# Mutations in a nanobody designed against a DUF5071 domain-containing protein

Target, a DUF5071 domain-containing protein from Lachnospiraceae: MGTDIDTIFKMLSWNSSEKEQLRGIDEAKKIEYLSVLFQPIEDKSVWENCAKVISSKSDNELKKYMNNMFEWIKDMNWPGAFDIYARIKRMNVDCIMENYIYAIKIALKYQDINWLDYLSGLIENPEVYKLLPEEYQKLMTKYYNDFWKE

Starting nanobody (numbered sequentially along the chain): QVQLQESGGGLVQAGSSLRLACAATGSVDNIVVMGWYRQAPGKQRGMVAIIFTAGSTNYADSVKGRFTISRDNAKNTVYLQMNSLKPEDTATYYCHAVGLDRDGGDLSVIDYWGQGTQVTVSS

A model of the two together, with the target as the first chain:
């Protein structure tokens, strides 16, 4: 029997010692249902270490959580957001394209300019760019040039 | 495919509090945003507050600091706690959800709306 979830999340907190955090990460890698690791609402102090655990998972393990992955990069100041962003950029494009398009649609619906800025960075991968609908190729190029190329 | 049931509206005096609830049923696994919109007579329907699955929130400027949206993912229910109510908050409040849909390979986002609940704030 593994360590229970509540004990693991206590160890994952940035308030815990570095040694406890590393042990918490090792224990959290054993968690089968990854949904519990995505931005736990009750405690932002664990988000950075949860993101490290999520980043260690394979593309196959992560592909059903891609909406949660893209939601986490709505605000790059959120703990863990850089780790999640980097992990998305390393994923096979087949795993991300459907949810990337959903994220663009939702960000446009809510006029979430910051999210559109961050999402645009993914077109640095030419395979991602080519698979976007033409209207989103144009849109993401505009946001990319405005935000990433200064 | 998704049904939204609001509750908690009513008539209250200015300065009072009120709590709205909205339960989602049906194809709820694909819901990614829930929230509240409102419409006063003669005005356009406007966003009041939204909450994403992971708990990030957006608020209209007119309600920031007074209203709080929260979500119980296990119950697929969102709540709007409305404090320090003003006569200007009088409106029909609509529960809203955004779901993801795939129809014949086309990716789309679908809006679902509740029937609305009246909130009336008297001075």
């Amino acid at each position: 029997m593994g360590t229970d979830i509540d004990t693991i999340f206590k160890m994952l907190s940035w308030n815990s010692s570095e040694k406890e955090q590393l042990r918490g990460i090792d224990e959290a890698k054993k968690i089968e249902y990854l949904s519990v690791l995505f931005q736990p609402i009750e405690d932002k102090s664990v988000w950075e270490n949860c993101a490290k655990v999520i980043s260690s998972k394979s593309d196959n393990e992560l592909k059903k959580y891609m909406n949660n992955m893209f939601e986490w990069i709505k605000d790059m100041n959120w703990p863990g957001a850089f780790d999640i962003y980097a992990r998305i950029k390393r994923m096979n494009v087949d795993c991300i394209m459907e949810n990337y398009i959903y994220a663009i649609k939702i960000a446009l619906k809510y006029q979430d300019i910051n999210w559109l800025d961050y999402l645009s960075g993914l077109i640095e991968n030419p395979e991602v760019y080519k698979l976007l609908p033409e209207e989103y190729q144009k849109l993401m190029t505009k946001y990319y040039n405005d935000f990433w190329k200064e | 495919q998704v049904q939204l049931q609001e509750s908690g509206g009513g008539l209250v005096q200015a300065g009072s509090s009120l709590r709205l609830a909205c339960a989602a049923t049906g194809s709820v696994d694909n819901i990614v945003v829930m929230g509240w919109y409102r419409q006063a007579p003669g005005k356009q329907r406007g966003m009041v507050a939204i909450i994403f699955t992971a708990g990030s929130t957006n608020y209209a400027d007119s309600v920031k600091g007074r209203f709080t949206i929260s979500r119980d993912n296990a119950k697929n229910t969102v709540y709007l706690q409305m404090n320090s109510l003003k006569p200007e908050d009088t409106a029909t409040y609509y529960c809203h959800a955004v779901g993801l849909d795939r129809d014949g390979g086309d990716l789309s986002v679908i809006d679902y709306w509740g029937q609305g609940t009246q909130v009336t704030v008297s001075s």

Nothing was measured at the bench, and all structures and effects on binding are computational predictions.

1. T53→S, in CDR2, was predicted to be tolerated, with little change from the starting design, which remained the reference. The threonine had only grazed target I41 and E71, whereas serine formed a hydrogen bond to E71. Such a bond replaces one to water, which may be why it brought no clear benefit.

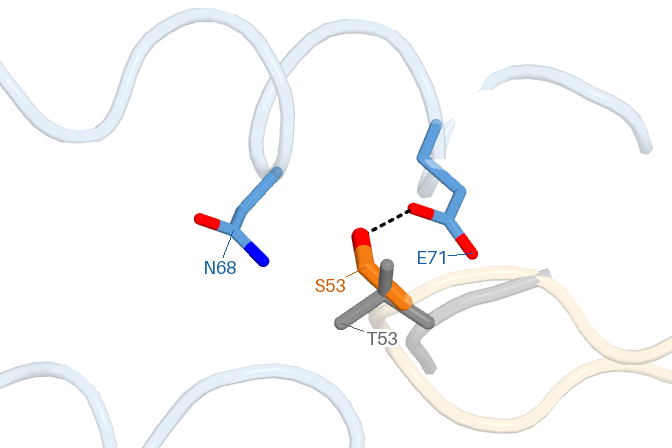
Binder T53→S near target N68 and E71, with the old side chain in gray, the new one in orange and target residues in blue. Each close-up shows one of several predicted models, with close polar atoms joined by dashes; the text counts only contacts that most of the models share.

2. S108→T, in CDR3, was predicted to be neutral and was not kept. Serine lay at the fringe of target Y102 and K105, and threonine merely brushed Y102. Neither side chain appeared to contribute much to the interface.

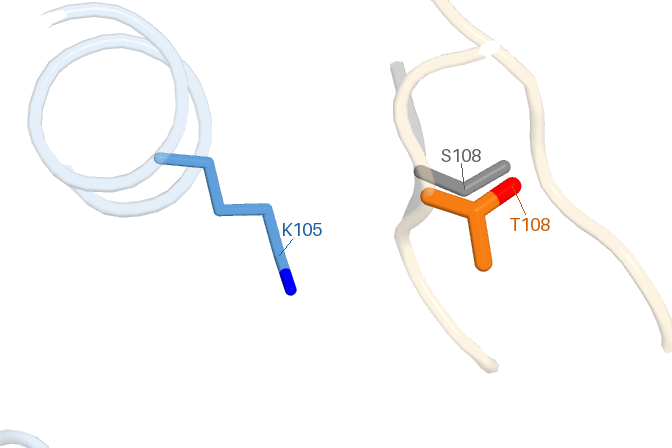
Binder S108→T beside target K105.

3. For S56→R in CDR2, the prediction was severely impaired binding. Both serine and arginine rested against W78 in a target loop, so the contacts did not explain the drop. A long, positively charged side chain may have been hard to accommodate between that ring and nearby target K74.

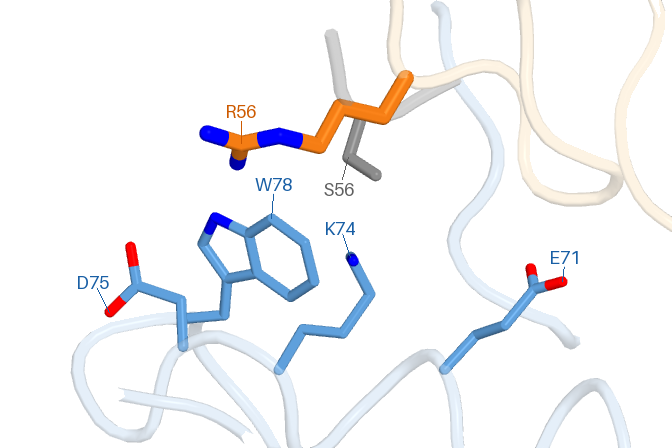
Binder S56→R with target E71, K74, D75 and W78.

4. G55→R, one position earlier, left predicted binding about the same, and the reference stood. Glycine had made marginal contact with target I41 and E71, while arginine lay against I41. This part of CDR2 seemed to have room for a large side chain but little to gain from this one.

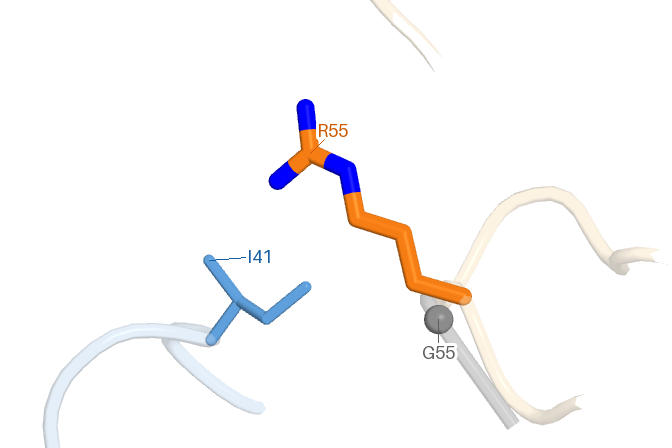
Binder G55→R next to target I41.

5. A54→P was predicted to be damaging. Alanine had contacted target Q39 and E71 and made a backbone hydrogen bond to E71. Proline still touched E71 but lost both the bond and Q39, and binder F52 came away from target K74. Proline has no backbone NH to offer a carboxylate, which probably weakened the hold of CDR2 on this helix.

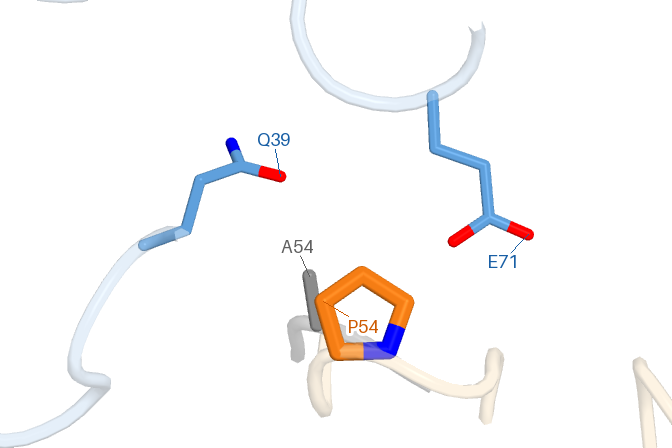
Binder A54→P with target Q39 and E71.

6. Binding was predicted to be greatly impaired by F52→I. The CDR2 phenylalanine had sat against target K74 and Y110, and with isoleucine the complex could not be modelled reliably. Hydrophobicity alone seemed insufficient here, since a short, branched side chain lacks the reach and flat face of a ring.

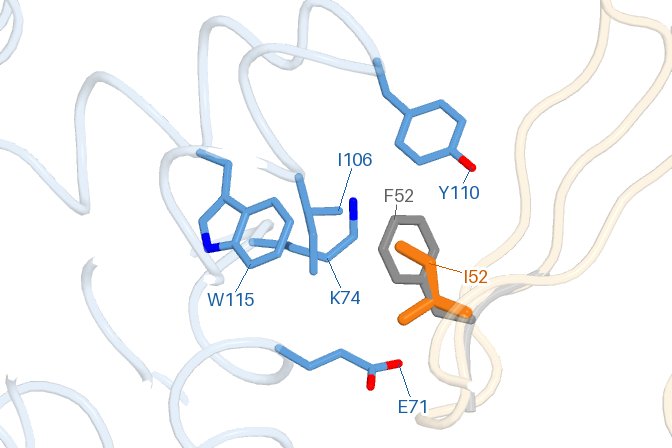
Binder F52→I laid onto the earlier design's pose, with target E71, K74, I106, Y110 and W115.

7. D101→S, in CDR3, was predicted to improve binding, and this variant became the reference. Aspartate and serine made the same backbone hydrogen bond to target Y102, so no new contact at this position accounted for the gain. Removing a negative charge that had no salt-bridge partner may have lowered the cost of bringing the loop against the target.

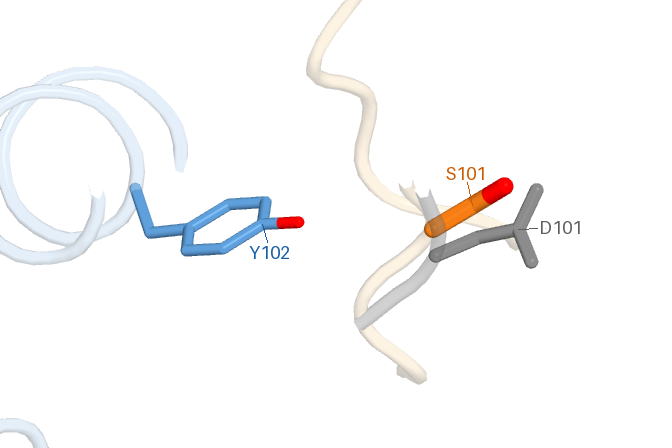
Binder D101→S at target Y102.

8. L107→F was predicted to impair binding. Leucine in CDR3 nestled against the helical target residues E98, I101 and Y102, with a backbone hydrogen bond to K105. Phenylalanine retained all of these, leaving the loss unexplained by contacts alone. The larger, rigid ring may have fitted this surface less closely.

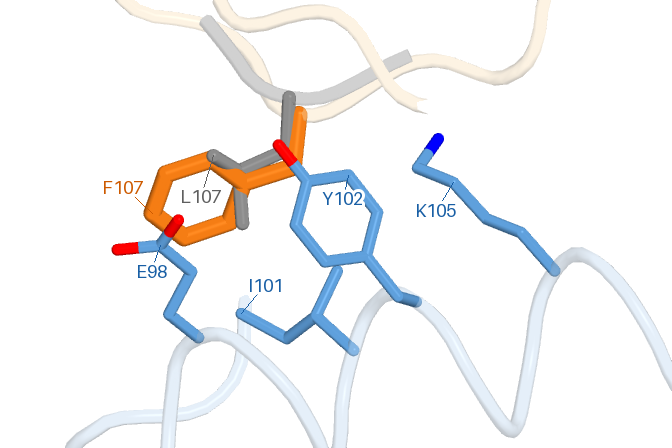
Binder L107→F among target E98, I101, Y102 and K105.

9. The mutation V109→D was predicted to be highly damaging. Valine had leaned on target K105, and aspartate kept that contact while adding salt bridges to K105 and K109. Binder V32 also gained target I106. However, binder F52 lost target Y110, binder S101 lost its backbone bond to target Y102, and binder L107 lost target E98. The new charge pairs apparently came at the price of a poorer fit in both CDR2 and CDR3.

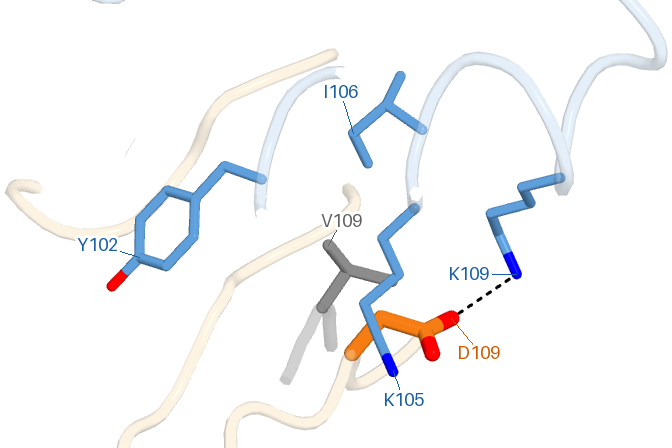
Binder V109→D with target Y102, K105, I106 and K109.

10. With D111→Y, predicted binding was severely impaired. The CDR3 aspartate had formed a salt bridge with target K109, and the tyrosine variant had no dependable placement on the target. That charge pair probably helped anchor the loop, although the added bulk could also have contributed.

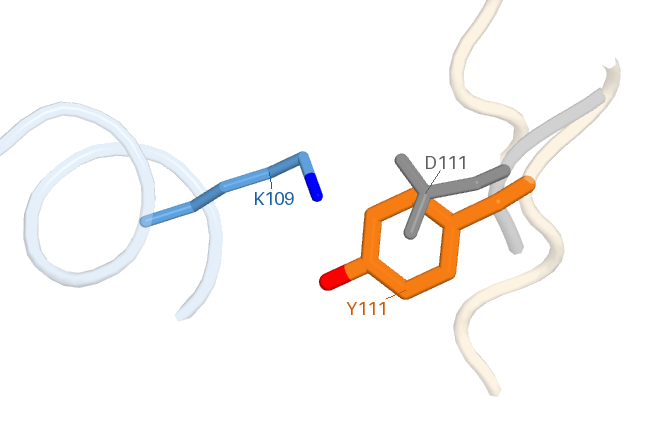
Binder D111→Y laid onto the earlier design's pose, beside target K109.

11. F52→K was predicted to be very damaging. In the current reference, phenylalanine was surrounded by target E71, K74, I106 and Y110, whereas lysine left the binding orientation uncertain. It would have brought a charge into a largely nonpolar site beside target K74. Together with trial 6, this suggested that the aromatic ring itself mattered.

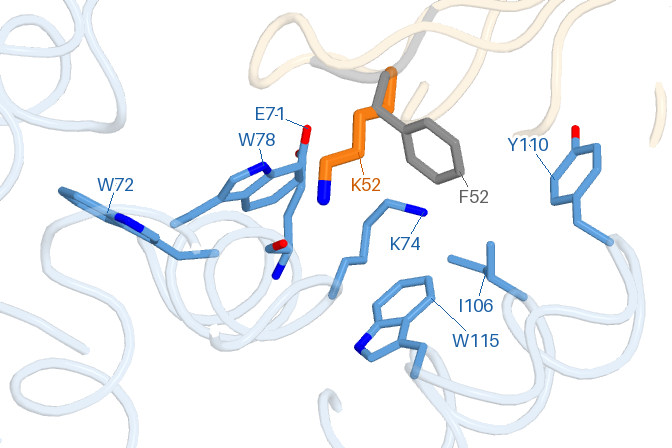
Binder F52→K laid onto the earlier design's pose, with target E71, W72, K74, W78, I106, Y110 and W115.

12. V109→F was predicted to impair binding sharply. Valine had rested on target K105, but no trustworthy arrangement of the complex emerged with phenylalanine. As both a charge and a large ring had fared badly, the position seemed to need a compact nonpolar group against the hydrocarbon stem of the lysine.

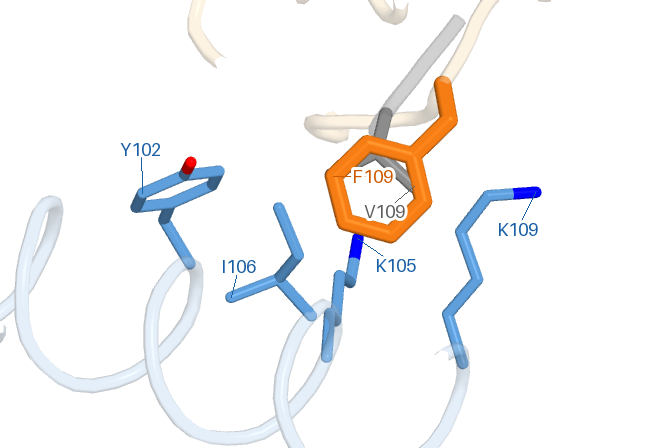
Binder V109→F near target Y102, K105, I106 and K109.

13. In CDR1, V33→A was predicted to be damaging. Valine had pressed against target Y110, which alanine scarcely reached. Removing the branch probably left a gap beside the tyrosine ring, a surface also covered by binder I50 and F52.

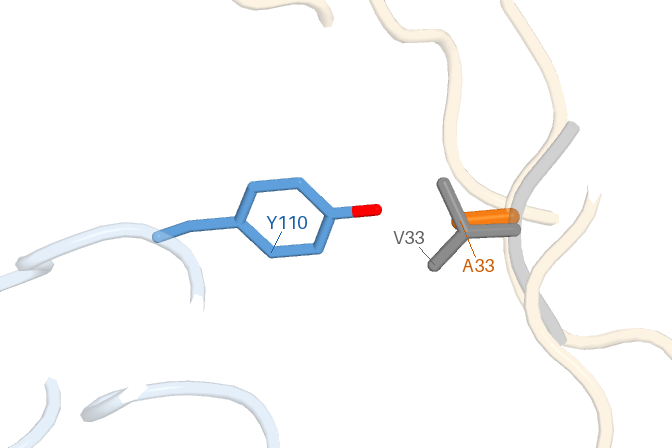
Binder V33→A beside target Y110.

14. S101→P was predicted to cause a large impairment of binding. The backbone hydrogen bond to target Y102 disappeared, and proline only skimmed Y102 and K105. Binder R102 lost its salt bridge to target E98, and binder L107 separated from target E98 and Y102. New contacts from binder V32 to target I106 and binder V98 to target Y110 did not compensate. Unlike aspartate and serine, proline lacks an NH and restricts the backbone, which probably reshaped CDR3.

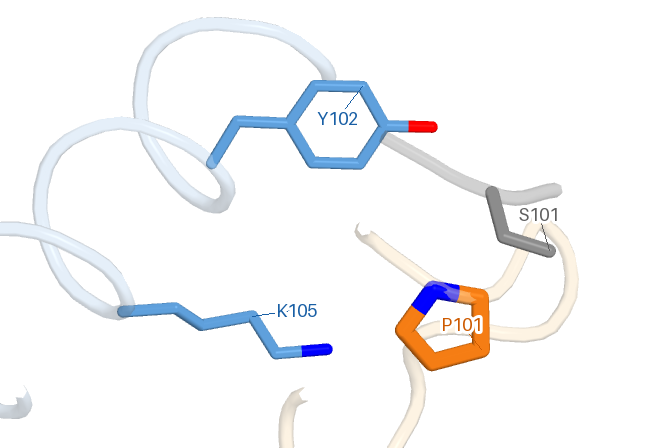
Binder S101→P with target Y102 and K105.

15. L107→W was predicted to be strongly damaging. Like leucine, tryptophan contacted target E98, I101 and Y102 and kept the backbone bond to K105, so the contacts again gave no explanation. The penalty grew from phenylalanine to tryptophan, consistent with a site that had limited room.

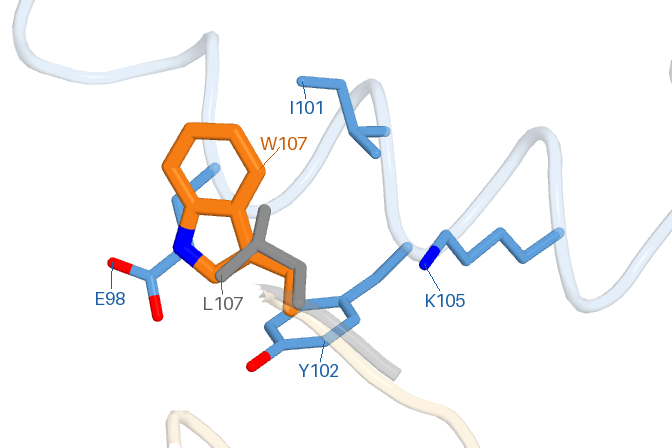
Binder L107→W among target E98, I101, Y102 and K105.

16. T53→I was predicted to be advantageous and was carried forward with D101→S as the new reference. Threonine had been only loosely in touch with target N68 and E71. Isoleucine settled against N67 and N68 on the same helix, and binder S56 gained a backbone hydrogen bond to target E71. Given the neutral result for serine in trial 1, filling space here seemed more useful than adding a side-chain hydrogen bond.

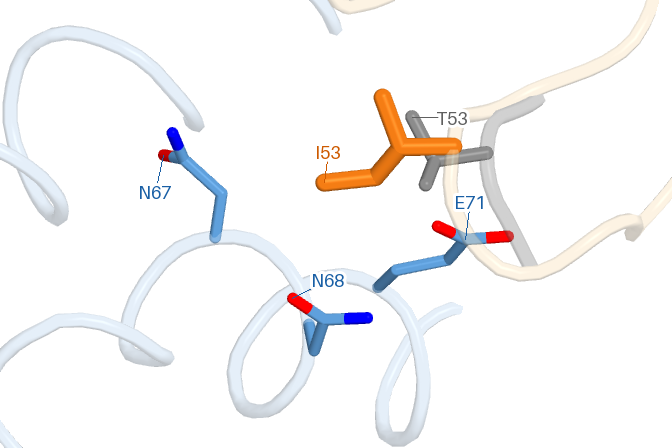
Binder T53→I with target N67, N68 and E71.

17. Predicted binding improved with A54→I, which joined the reference. Alanine at this stage contacted only target E71, to which it also made a backbone hydrogen bond. Isoleucine preserved both interactions and extended to F38 and Q39 in a target loop and to N68 and W72 in the helix. Binder G55 also gained a backbone bond to target E71. The larger side chain probably filled a partly aromatic hollow while retaining the NH that proline had removed.

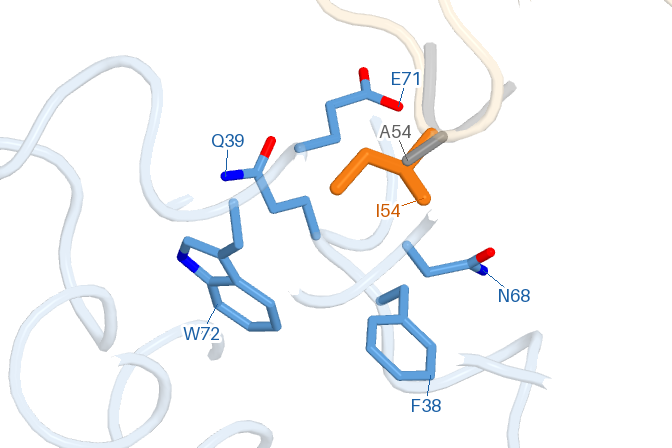
Binder A54→I among target F38, Q39, N68, E71 and W72.

18. S56→V was predicted to impair binding and was not retained. Serine had hydrogen-bonded to target E71 through both its backbone and its hydroxyl, while touching W78. Valine kept only W78. Binder G55 also lost its bond to target E71, and binder F52 lost target I106 and W115. With arginine also disfavored, a small polar residue seemed best suited to holding CDR2 around E71.

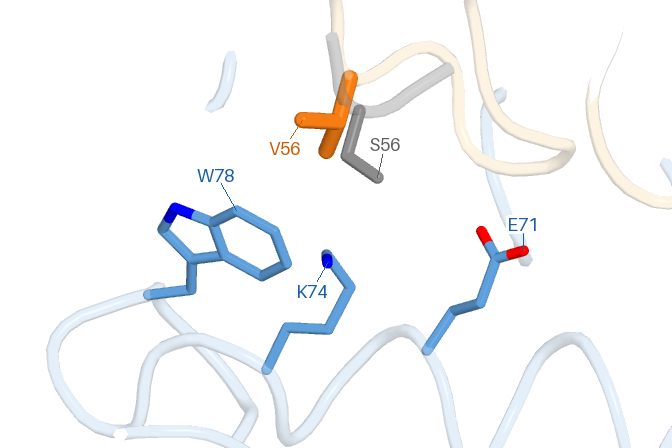
Binder S56→V with target E71, K74 and W78.

The best design overall was the reference from trial 17, carrying T53→I/A54→I/D101→S. It was predicted to bind far better than the starting nanobody, and its interface was modelled with confidence.

Final sequence: QVQLQESGGGLVQAGSSLRLACAATGSVDNIVVMGWYRQAPGKQRGMVAIIFIIGSTNYADSVKGRFTISRDNAKNTVYLQMNSLKPEDTATYYCHAVGLSRDGGDLSVIDYWGQGTQVTVSS

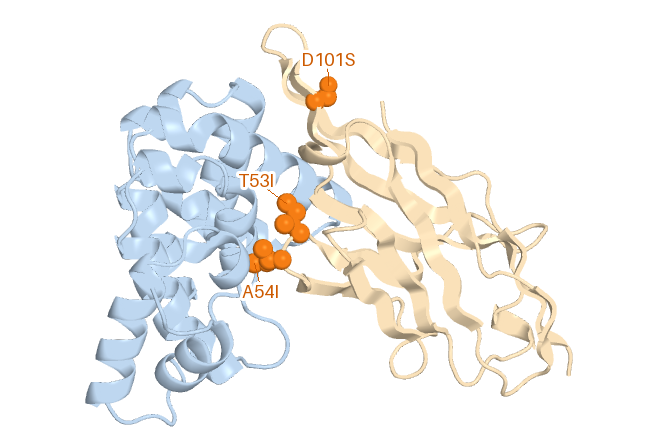
The whole final complex, with the target in pale blue, the binder in pale orange and the side chains of T53→I/A54→I/D101→S as orange spheres.

The predictions favored a binder that engaged target E71 with the CDR2 backbone from positions 53 to 56, helped by the hydroxyl of binder S56. Isoleucines at binder 53 and 54 covered target N68 and the hollow by F38 and W72. An aromatic side chain was favored at binder 52, among target K74, I106, Y110 and W115, with binder V33 and I50 also against target Y110.

In CDR3, the predictions favored serine at 101, with its backbone bonded to target Y102, leucine at 107 against target E98, I101 and Y102, and valine at 109 against target K105. The salt bridges from binder R102 to target E98 and from binder D111 to target K109 appeared worth preserving. Binder positions 55 and 108 accepted the mutations tried. The changes to avoid, by these predictions, were proline at binder 54 or 101, loss of the ring at 52, large rings at 107, 109 or 111, aspartate at 109, arginine or valine at 56, and a smaller side chain at 33.